The target is the YbjN domain-containing protein from Gleimia hominis.

Target sequence: MSVKEVTKPRVNKVLKELNVDPIAAEDGSLVAQYVDALISVSVEEHSVIVSTVWRGLFRERADVDKLLPFVNSLNEMFATGRVVATEDKEKSMIVIQSLPIATGLTDSQLKASLQAMLVTSSQLCDEAAARFPHLITWKKD

Starting minibinder: SAEEIKRWALEQIYGGSGAEPLPAELAFARALYEAGILSREEYEEAERFIRRRHRRFKERTRNELRYAYRVFGLDR

Modelled complex:
Amino acid sequence: MSVKEVTKPRVNKVLKELNVDPIAAEDGSLVAQYVDALISVSVEEHSVIVSTVWRGLFRERADVDKLLPFVNSLNEMFATGRVVATEDKEKSMIVIQSLPIATGLTDSQLKASLQAMLVTSSQLCDEAAARFPHLITWKKD
Amino acid sequence: SAEEIKRWALEQIYGGSGAEPLPAELAFARALYEAGILSREEYEEAERFIRRRHRRFKERTRNELRYAYRVFGLDR
Repeated sequence: MSVKEVTKPRVNKVLKELNVDPIAAEDGSLVAQYVDALISVSVEEHSVIVSTVWRGLFRERADVDKLLPFVNSLNEMFATGRVVATEDKEKSMIVIQSLPIATGLTDSQLKASLQAMLVTSSQLCDEAAARFPHLITWKKD
Repeated sequence: SAEEIKRWALEQIYGGSGAEPLPAELAFARALYEAGILSREEYEEAERFIRRRHRRFKERTRNELRYAYRVFGLDR
């Protein structure tokens, strides 16, 4: 019903309702492991930023050479965010999405938006896992 | 309406993540100024915000990678 300011406590509550149990990182962002990725949520003045760091690492030249074309192909399909390849020597894929919040959101709008962003993150990570299945790193049981 | 276009434009500028290439974001804000949608003051504010957010994006990404490496046991 009512449009309200989007605050970090409101975002934290919704993330818990979506079964993402975040903790506060040193920079104040909310972080959690979600599927095969790290999810980081930053509540900023004008937007909520959801960053998803896929677990796979691109180390070998053959994989690194395929990363940027793959990232570019994903970006051609998605208008609501951006996929980036990191600039580090061992490259990572990061999905970055923003939710404008300057005009506020109702509770249902906030929950639906965050849920959609998490679904998108999971789908893009699944695309990466399908394309580069050999890059899924060890899981420690 | 003109007011609706301006609201949309500001949402595109201020609601972004900083992940888009900096020149593209700056060009968008400049085009809005040249079209008369943004005043000079609004354009200068938008440029400063875009540049600051781009720096914030790089810093955030670096921190997220460090944390992810630790969480996944990939640090070294």

All structures and binding outcomes described here are computational predictions, and none has been measured.

The first design combined G16A and E64R, and predicted affinity decreased. Glu64, in the binder's third helix, had hydrogen-bonded to Ser40 and Ser51 on the target's strands, while the binder's loop residue Gly16 had only grazed the target. The variant could not be placed with confidence, so the cause was unclear. Arginine may have suited the serine patch poorly, or the loop may have needed glycine's flexibility.

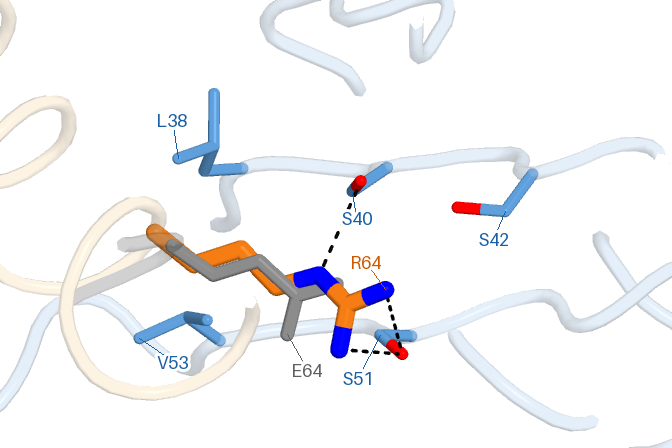
E64R is shown near target Ser40 and Ser51, with the old side chain gray, the new one orange and the target's residues blue. Dashes in these pictures mark polar contacts in a single prediction; the text goes by what most predictions agree on, which may be fewer bonds.

With F57L and E64P, predicted affinity fell sharply, and again no reliable binding arrangement emerged. Binder Phe57 had rested against target Ile96, and leucine offered a smaller surface there. Proline was the likelier culprit, since it lacks the backbone NH that a helix needs and could not reproduce Glu64's hydrogen bonds to the serines.

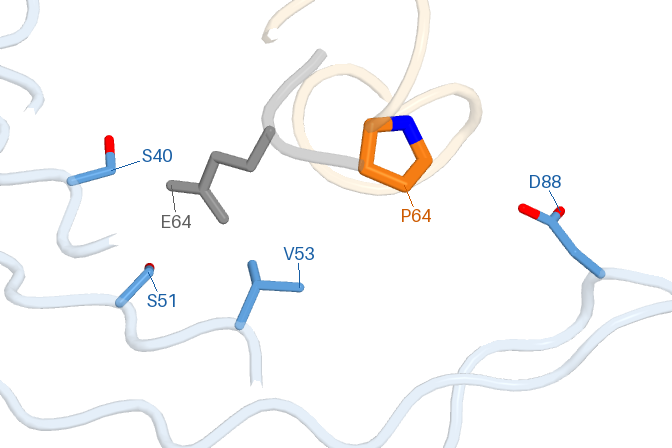
E64P is shown near target Ser40, Ser51 and Val53, with the variant laid onto the earlier design's pose.

Pairing Y14L with Y69R left predicted affinity about the same. Leucine at binder position 14 still touched target His46, as tyrosine had. In the third helix, Arg69 exchanged tyrosine's contact with target Leu57 for a salt bridge to Asp88 and hydrogen bonds to Ser92 and the Glu90 backbone. Binder Glu11, however, lost contact with target Pro100. Gains and losses may have cancelled, and the starting design remained the current lead.

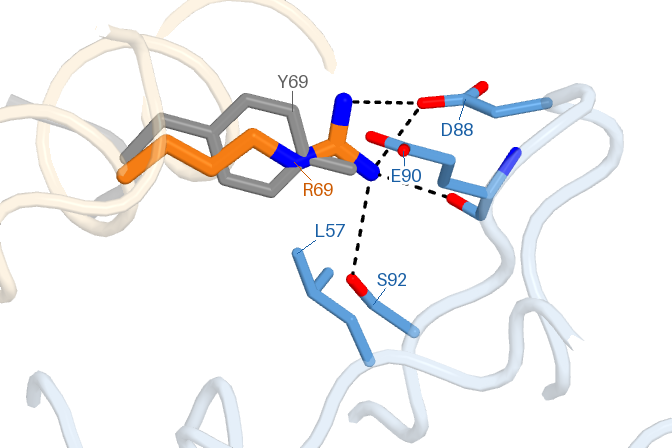
Y69R is shown with target Leu57, Asp88, Glu90 and Ser92.

A large decrease in predicted affinity followed F49E and L65F. Both edits lay in the binder's third helix, where Phe49 had leaned on target His46 and Leu65 on target Thr86. The variant's position on the target was too uncertain for its contacts to be read. One possibility was that a rigid ring did not fit the space leucine had occupied.

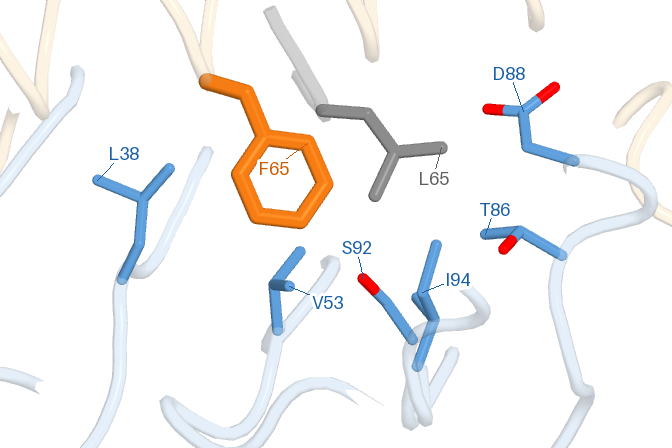
L65F is shown among target Val53, Thr86, Asp88 and Ile94.

When F49E was combined with Y69R, predicted affinity increased. Binder Arg69 again engaged target Asp88, Glu90 and Ser92, its positive charge complementing an acidic loop. Glu49 made no lasting contact, but elsewhere the binder's Gly15 backbone gained a hydrogen bond to target Ser47, Pro21 reached Arg82, and Phe57 reached Val84.

Neither edit had been tried alone, so the credit belonged to the pair. Still, the tolerance of Glu49 here pointed to L65F as the trouble in the preceding design. Both edits were carried forward in the current lead.

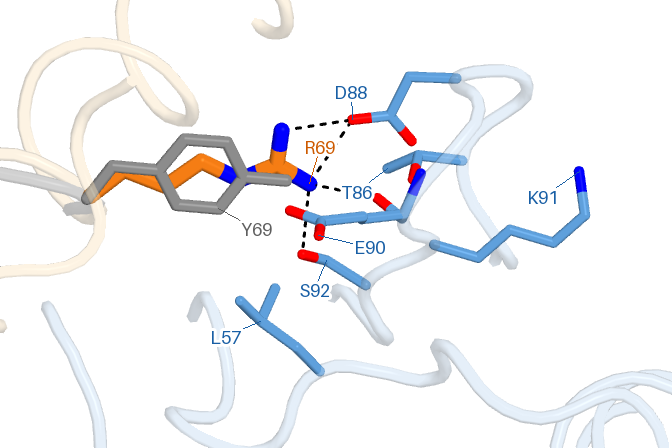
Y69R is shown beside target Thr86, Asp88, Glu90, Lys91 and Ser92.

The aromatic edits E64F and F72W raised predicted affinity further. Binder Phe64 gave up glutamate's hydrogen bonds and spread across target Leu38, Ile39, Ser40, Ser51, Thr52 and Val53. This suggested that the patch, despite its serines, suited a broad nonpolar ring better than a charged group.

Near the end of the same helix, Trp72 kept phenylalanine's contacts with target Ala37, Leu38 and Arg55, left Gln33, and added Val53, Trp54 and Trp138. The wider coverage apparently outweighed the loss of contacts made by binder Leu65 and Ala68. This design became the current lead, with both rings retained.

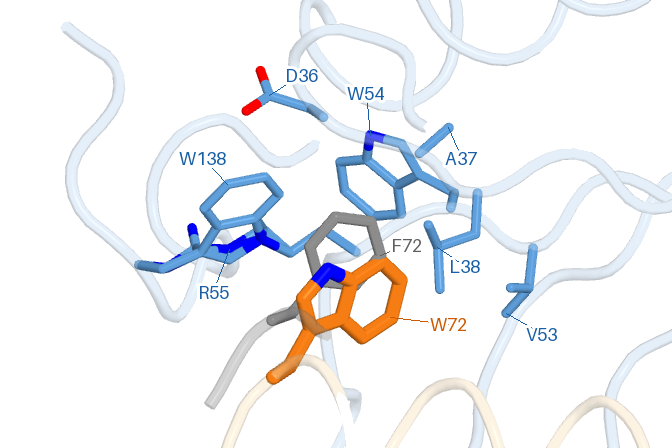
F72W is shown with target Ala37, Leu38, Val53, Trp54, Arg55 and Trp138.

Predicted affinity decreased with Y14N and R56E. Asn14, in the binder's first helix, still touched target His46. The clearer change was in the third helix, where Arg56 had formed a salt bridge with target Glu44 and Glu56 now placed a negative charge beside it. Turning attraction into repulsion plausibly explained the decline, although asparagine may have contributed.

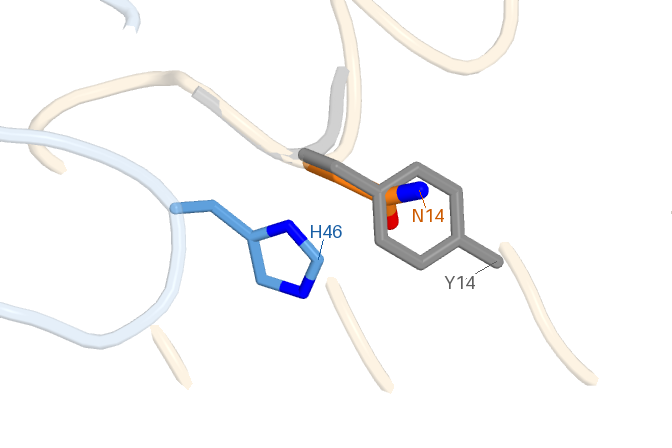
Y14N is shown next to target His46.

E11D and L74Q made little difference to predicted affinity. Binder Glu11 had only brushed target Thr103 in the current lead, and the shorter aspartate made no consistent contact. In the binder's tail, glutamine lost Leu74's contact with target Leu57. Both positions therefore seemed peripheral, and neither edit was kept.

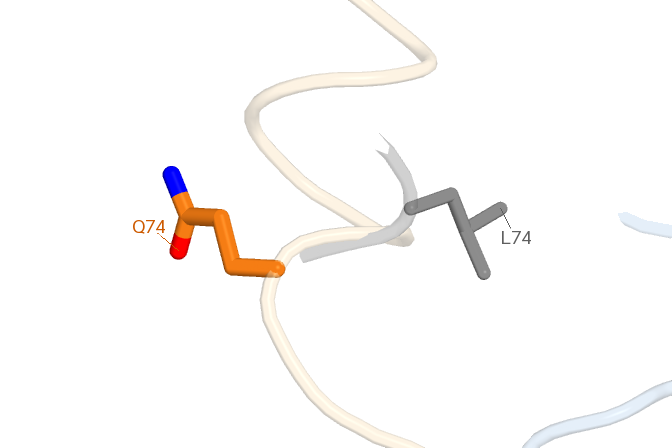
L74Q is shown with the old binder laid onto the new pose and no target residue close enough to be drawn.

The design carrying G16A and E20H suffered a steep drop in predicted affinity. Both edits fell in the loop after the binder's first helix. Histidine, shorter than a fully extended glutamate and usually neutral, lost Glu20's salt bridge and scarcely reached target Arg82, while Ala16 made no stable contact. The binder also lost contacts from Ala19 to target Arg82, Arg56 to Glu44 and Arg60 to Ile49. A disturbed loop may thus have unsettled the neighbouring helix too.

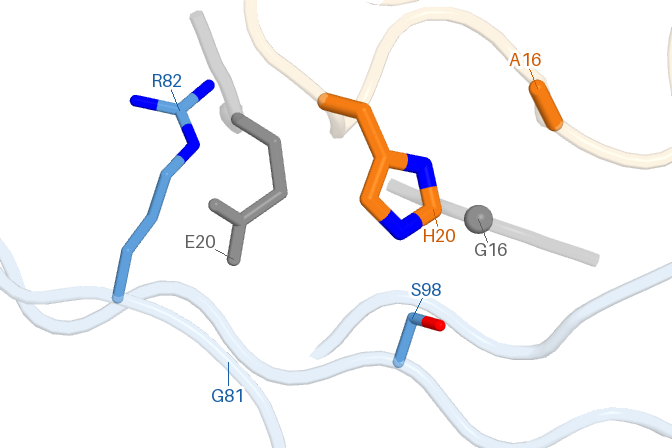
E20H and G16A are shown with target Gly81, Arg82 and Ser98.

Editing the same loop with G16F, A19Q and P21L also lowered predicted affinity greatly. Binder Phe16 found no steady partner, and Gln19 merely skimmed target Ser98, whereas alanine had nestled against Arg82 and Ile96. Leu21 preserved proline's contact with Arg82, but the backbone hydrogen bond from binder Gly15 to target Ser98 disappeared. Every design that replaced Gly16 had fared worse, consistent with a loop shape that needs glycine, though other edits were always present.

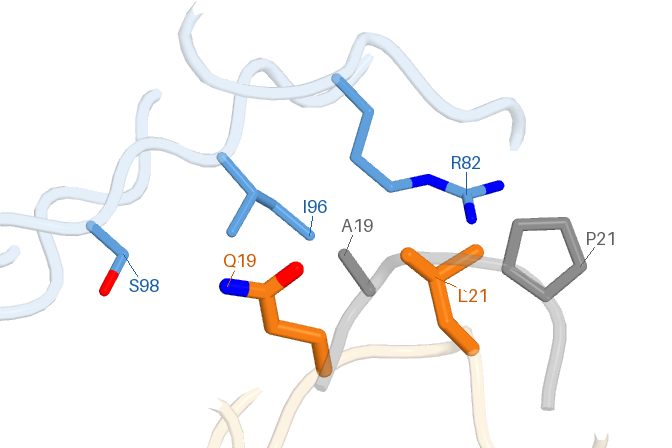
A19Q and P21L are shown with target Arg82, Ile96 and Ser98.

P21L together with E49K produced another large decrease in predicted affinity. This time binder Leu21 failed to hold proline's contact with target Arg82. Lys49 only brushed target Glu45, much as Glu49 had brushed His46. These modest changes did not fully explain the size of the loss. Both designs containing Leu21 had fared badly, so proline's rigidity may have helped to shape the loop.

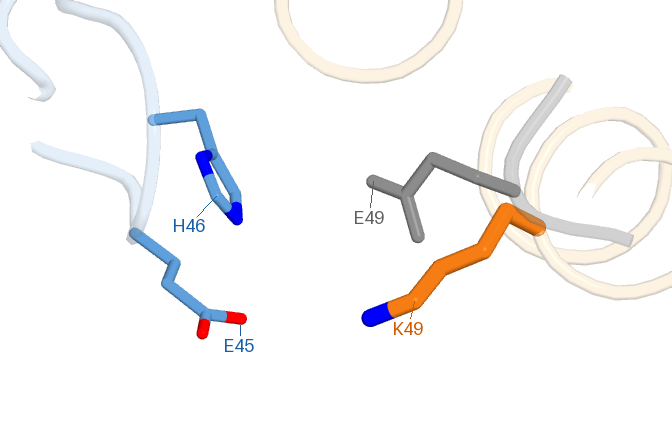
E49K is shown near target Glu45 and His46.

For A19M and R69P, predicted affinity dropped far below that of the current lead, and the binder's placement became uncertain. Proline removed the side chain that had engaged target Asp88, Glu90 and Ser92, and probably distorted the third helix. Methionine, like glutamine before it, may have been too large for binder Ala19's place against target Arg82 and Ile96.

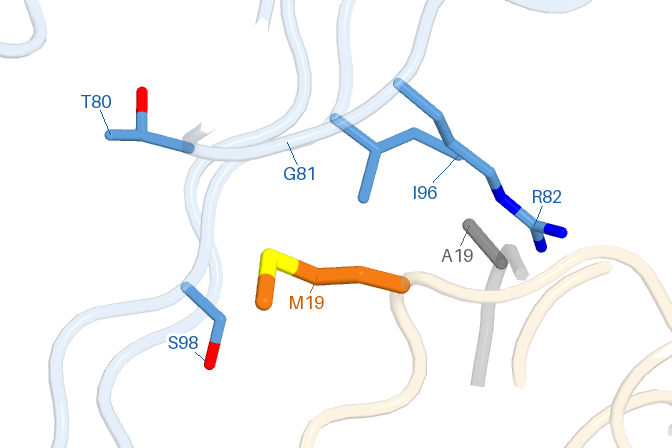
A19M is shown among target Thr80, Gly81, Arg82, Ile96 and Ser98.

Predicted affinity held roughly steady with G15S and R56K. At the end of the binder's first helix, Ser15 kept the backbone hydrogen bond to target Ser98 and added contact with Pro100. Lys56 stayed against target Glu44 but without the salt bridge. A small gain may have offset a small loss, and the current lead stood.

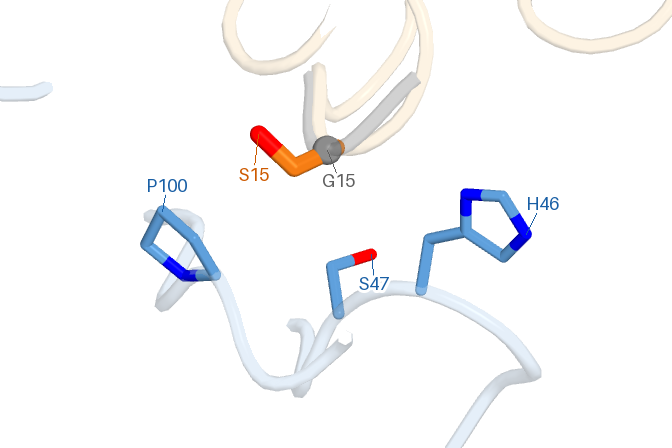
G15S is shown with target His46, Ser47 and Pro100.

G15A, F57H and V71E together brought an increase in predicted affinity. Binder Ala15 preserved the hydrogen bond to target Ser98 and set its methyl group against Pro100. Serine had made the same contacts, but alanine is more favorable in a helix, which may have helped.

His57 barely reached target Ile96, where phenylalanine had covered both Ile96 and Val84, and Glu71 kept valine's contact with target Leu38. Elsewhere, binder Leu65 regained target Ile94 and Arg69 added a salt bridge to Glu90, while Trp72 lost Trp54. No single edit could be credited, and all three passed into the current lead.

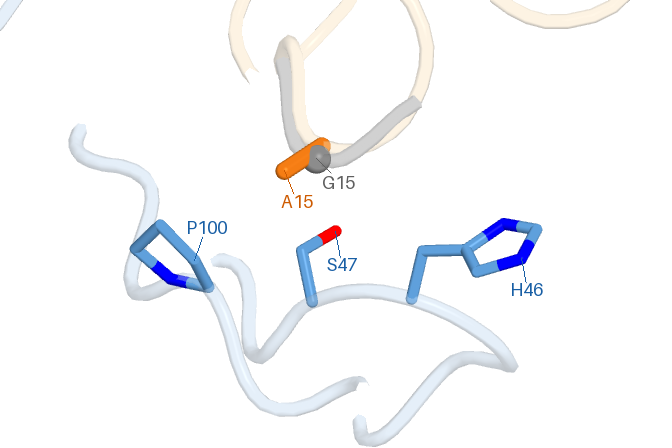
G15A is shown with target His46, Ser47 and Pro100.

S17A and A24D left predicted affinity essentially unchanged. In the binder's loop, Ala17 touched target Ile49 just as serine had, suggesting that the hydroxyl was dispensable. Position 24, in the second helix, made no regular contact as either alanine or aspartate. The edits were not retained.

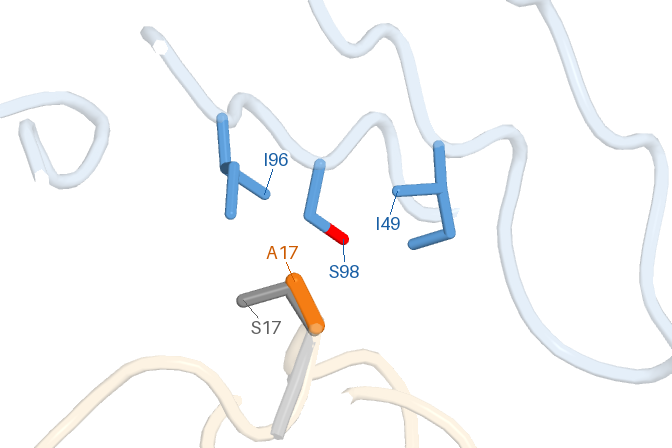
S17A is shown with target Ile49, Ile96 and Ser98.

With R53Q and A68P, predicted affinity decreased substantially. Binder Gln53 lost arginine's hydrogen bond to target His46, and Pro68 lost alanine's light contact with Leu38 and Val53. The binder's neighbouring Arg69 also lost its salt bridge to target Asp88, and Glu11 and Ser17 lost their contacts with Pro100 and Ile49. As with the earlier prolines, distortion of the third helix was a plausible cause.

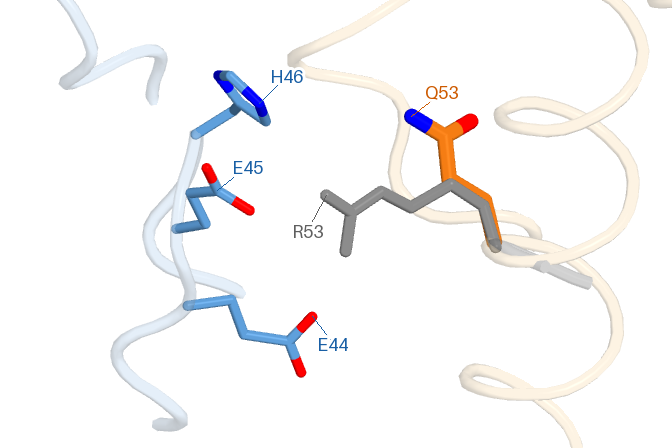
R53Q is shown near target Glu44, Glu45 and His46.

The best design overall carried G15A, F49E, F57H, E64F, Y69R, V71E and F72W. Its predicted affinity was far higher than that of the start, and its interface was modelled with confidence.

Final minibinder: SAEEIKRWALEQIYAGSGAEPLPAELAFARALYEAGILSREEYEEAEREIRRRHRRHKERTRNFLRYARREWGLDR

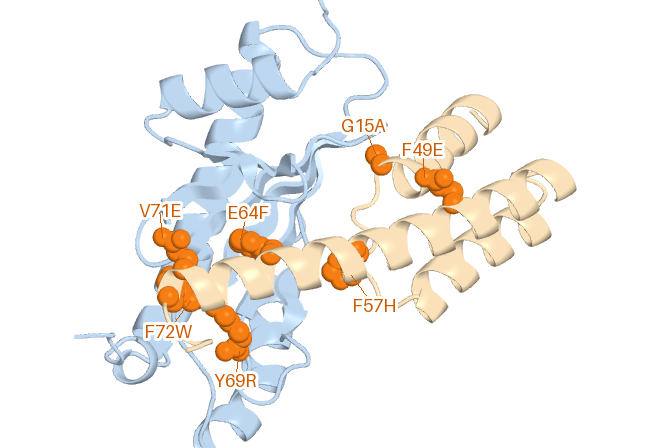
The whole final complex is shown with the target pale blue, the binder pale orange and the side chains that differ from the start as orange spheres.

The predictions favored a binder whose third helix laid large aromatic side chains, Phe64 and Trp72, over the target surface around Leu38 and Val53, with Leu65 fitting against target Thr86 and Ile94. They also favored positive charge opposite the target's acidic loops, with Arg69 facing Asp88 and Glu90, and Arg56 and Arg60 facing Glu44. Binder Arg53 added a hydrogen bond to target His46.

Around the binder's first loop, the preferred pattern was a small residue at 15 beside target Ser98 and Pro100, glycine at 16, alanine at 19, an acid at 20 for target Arg82, and proline at 21. Because edits always came in groups, these individual preferences remained inferences. The predictions argued against proline in the third helix, negative charge beside target Glu44, and added bulk at binder positions 16, 19 and 65.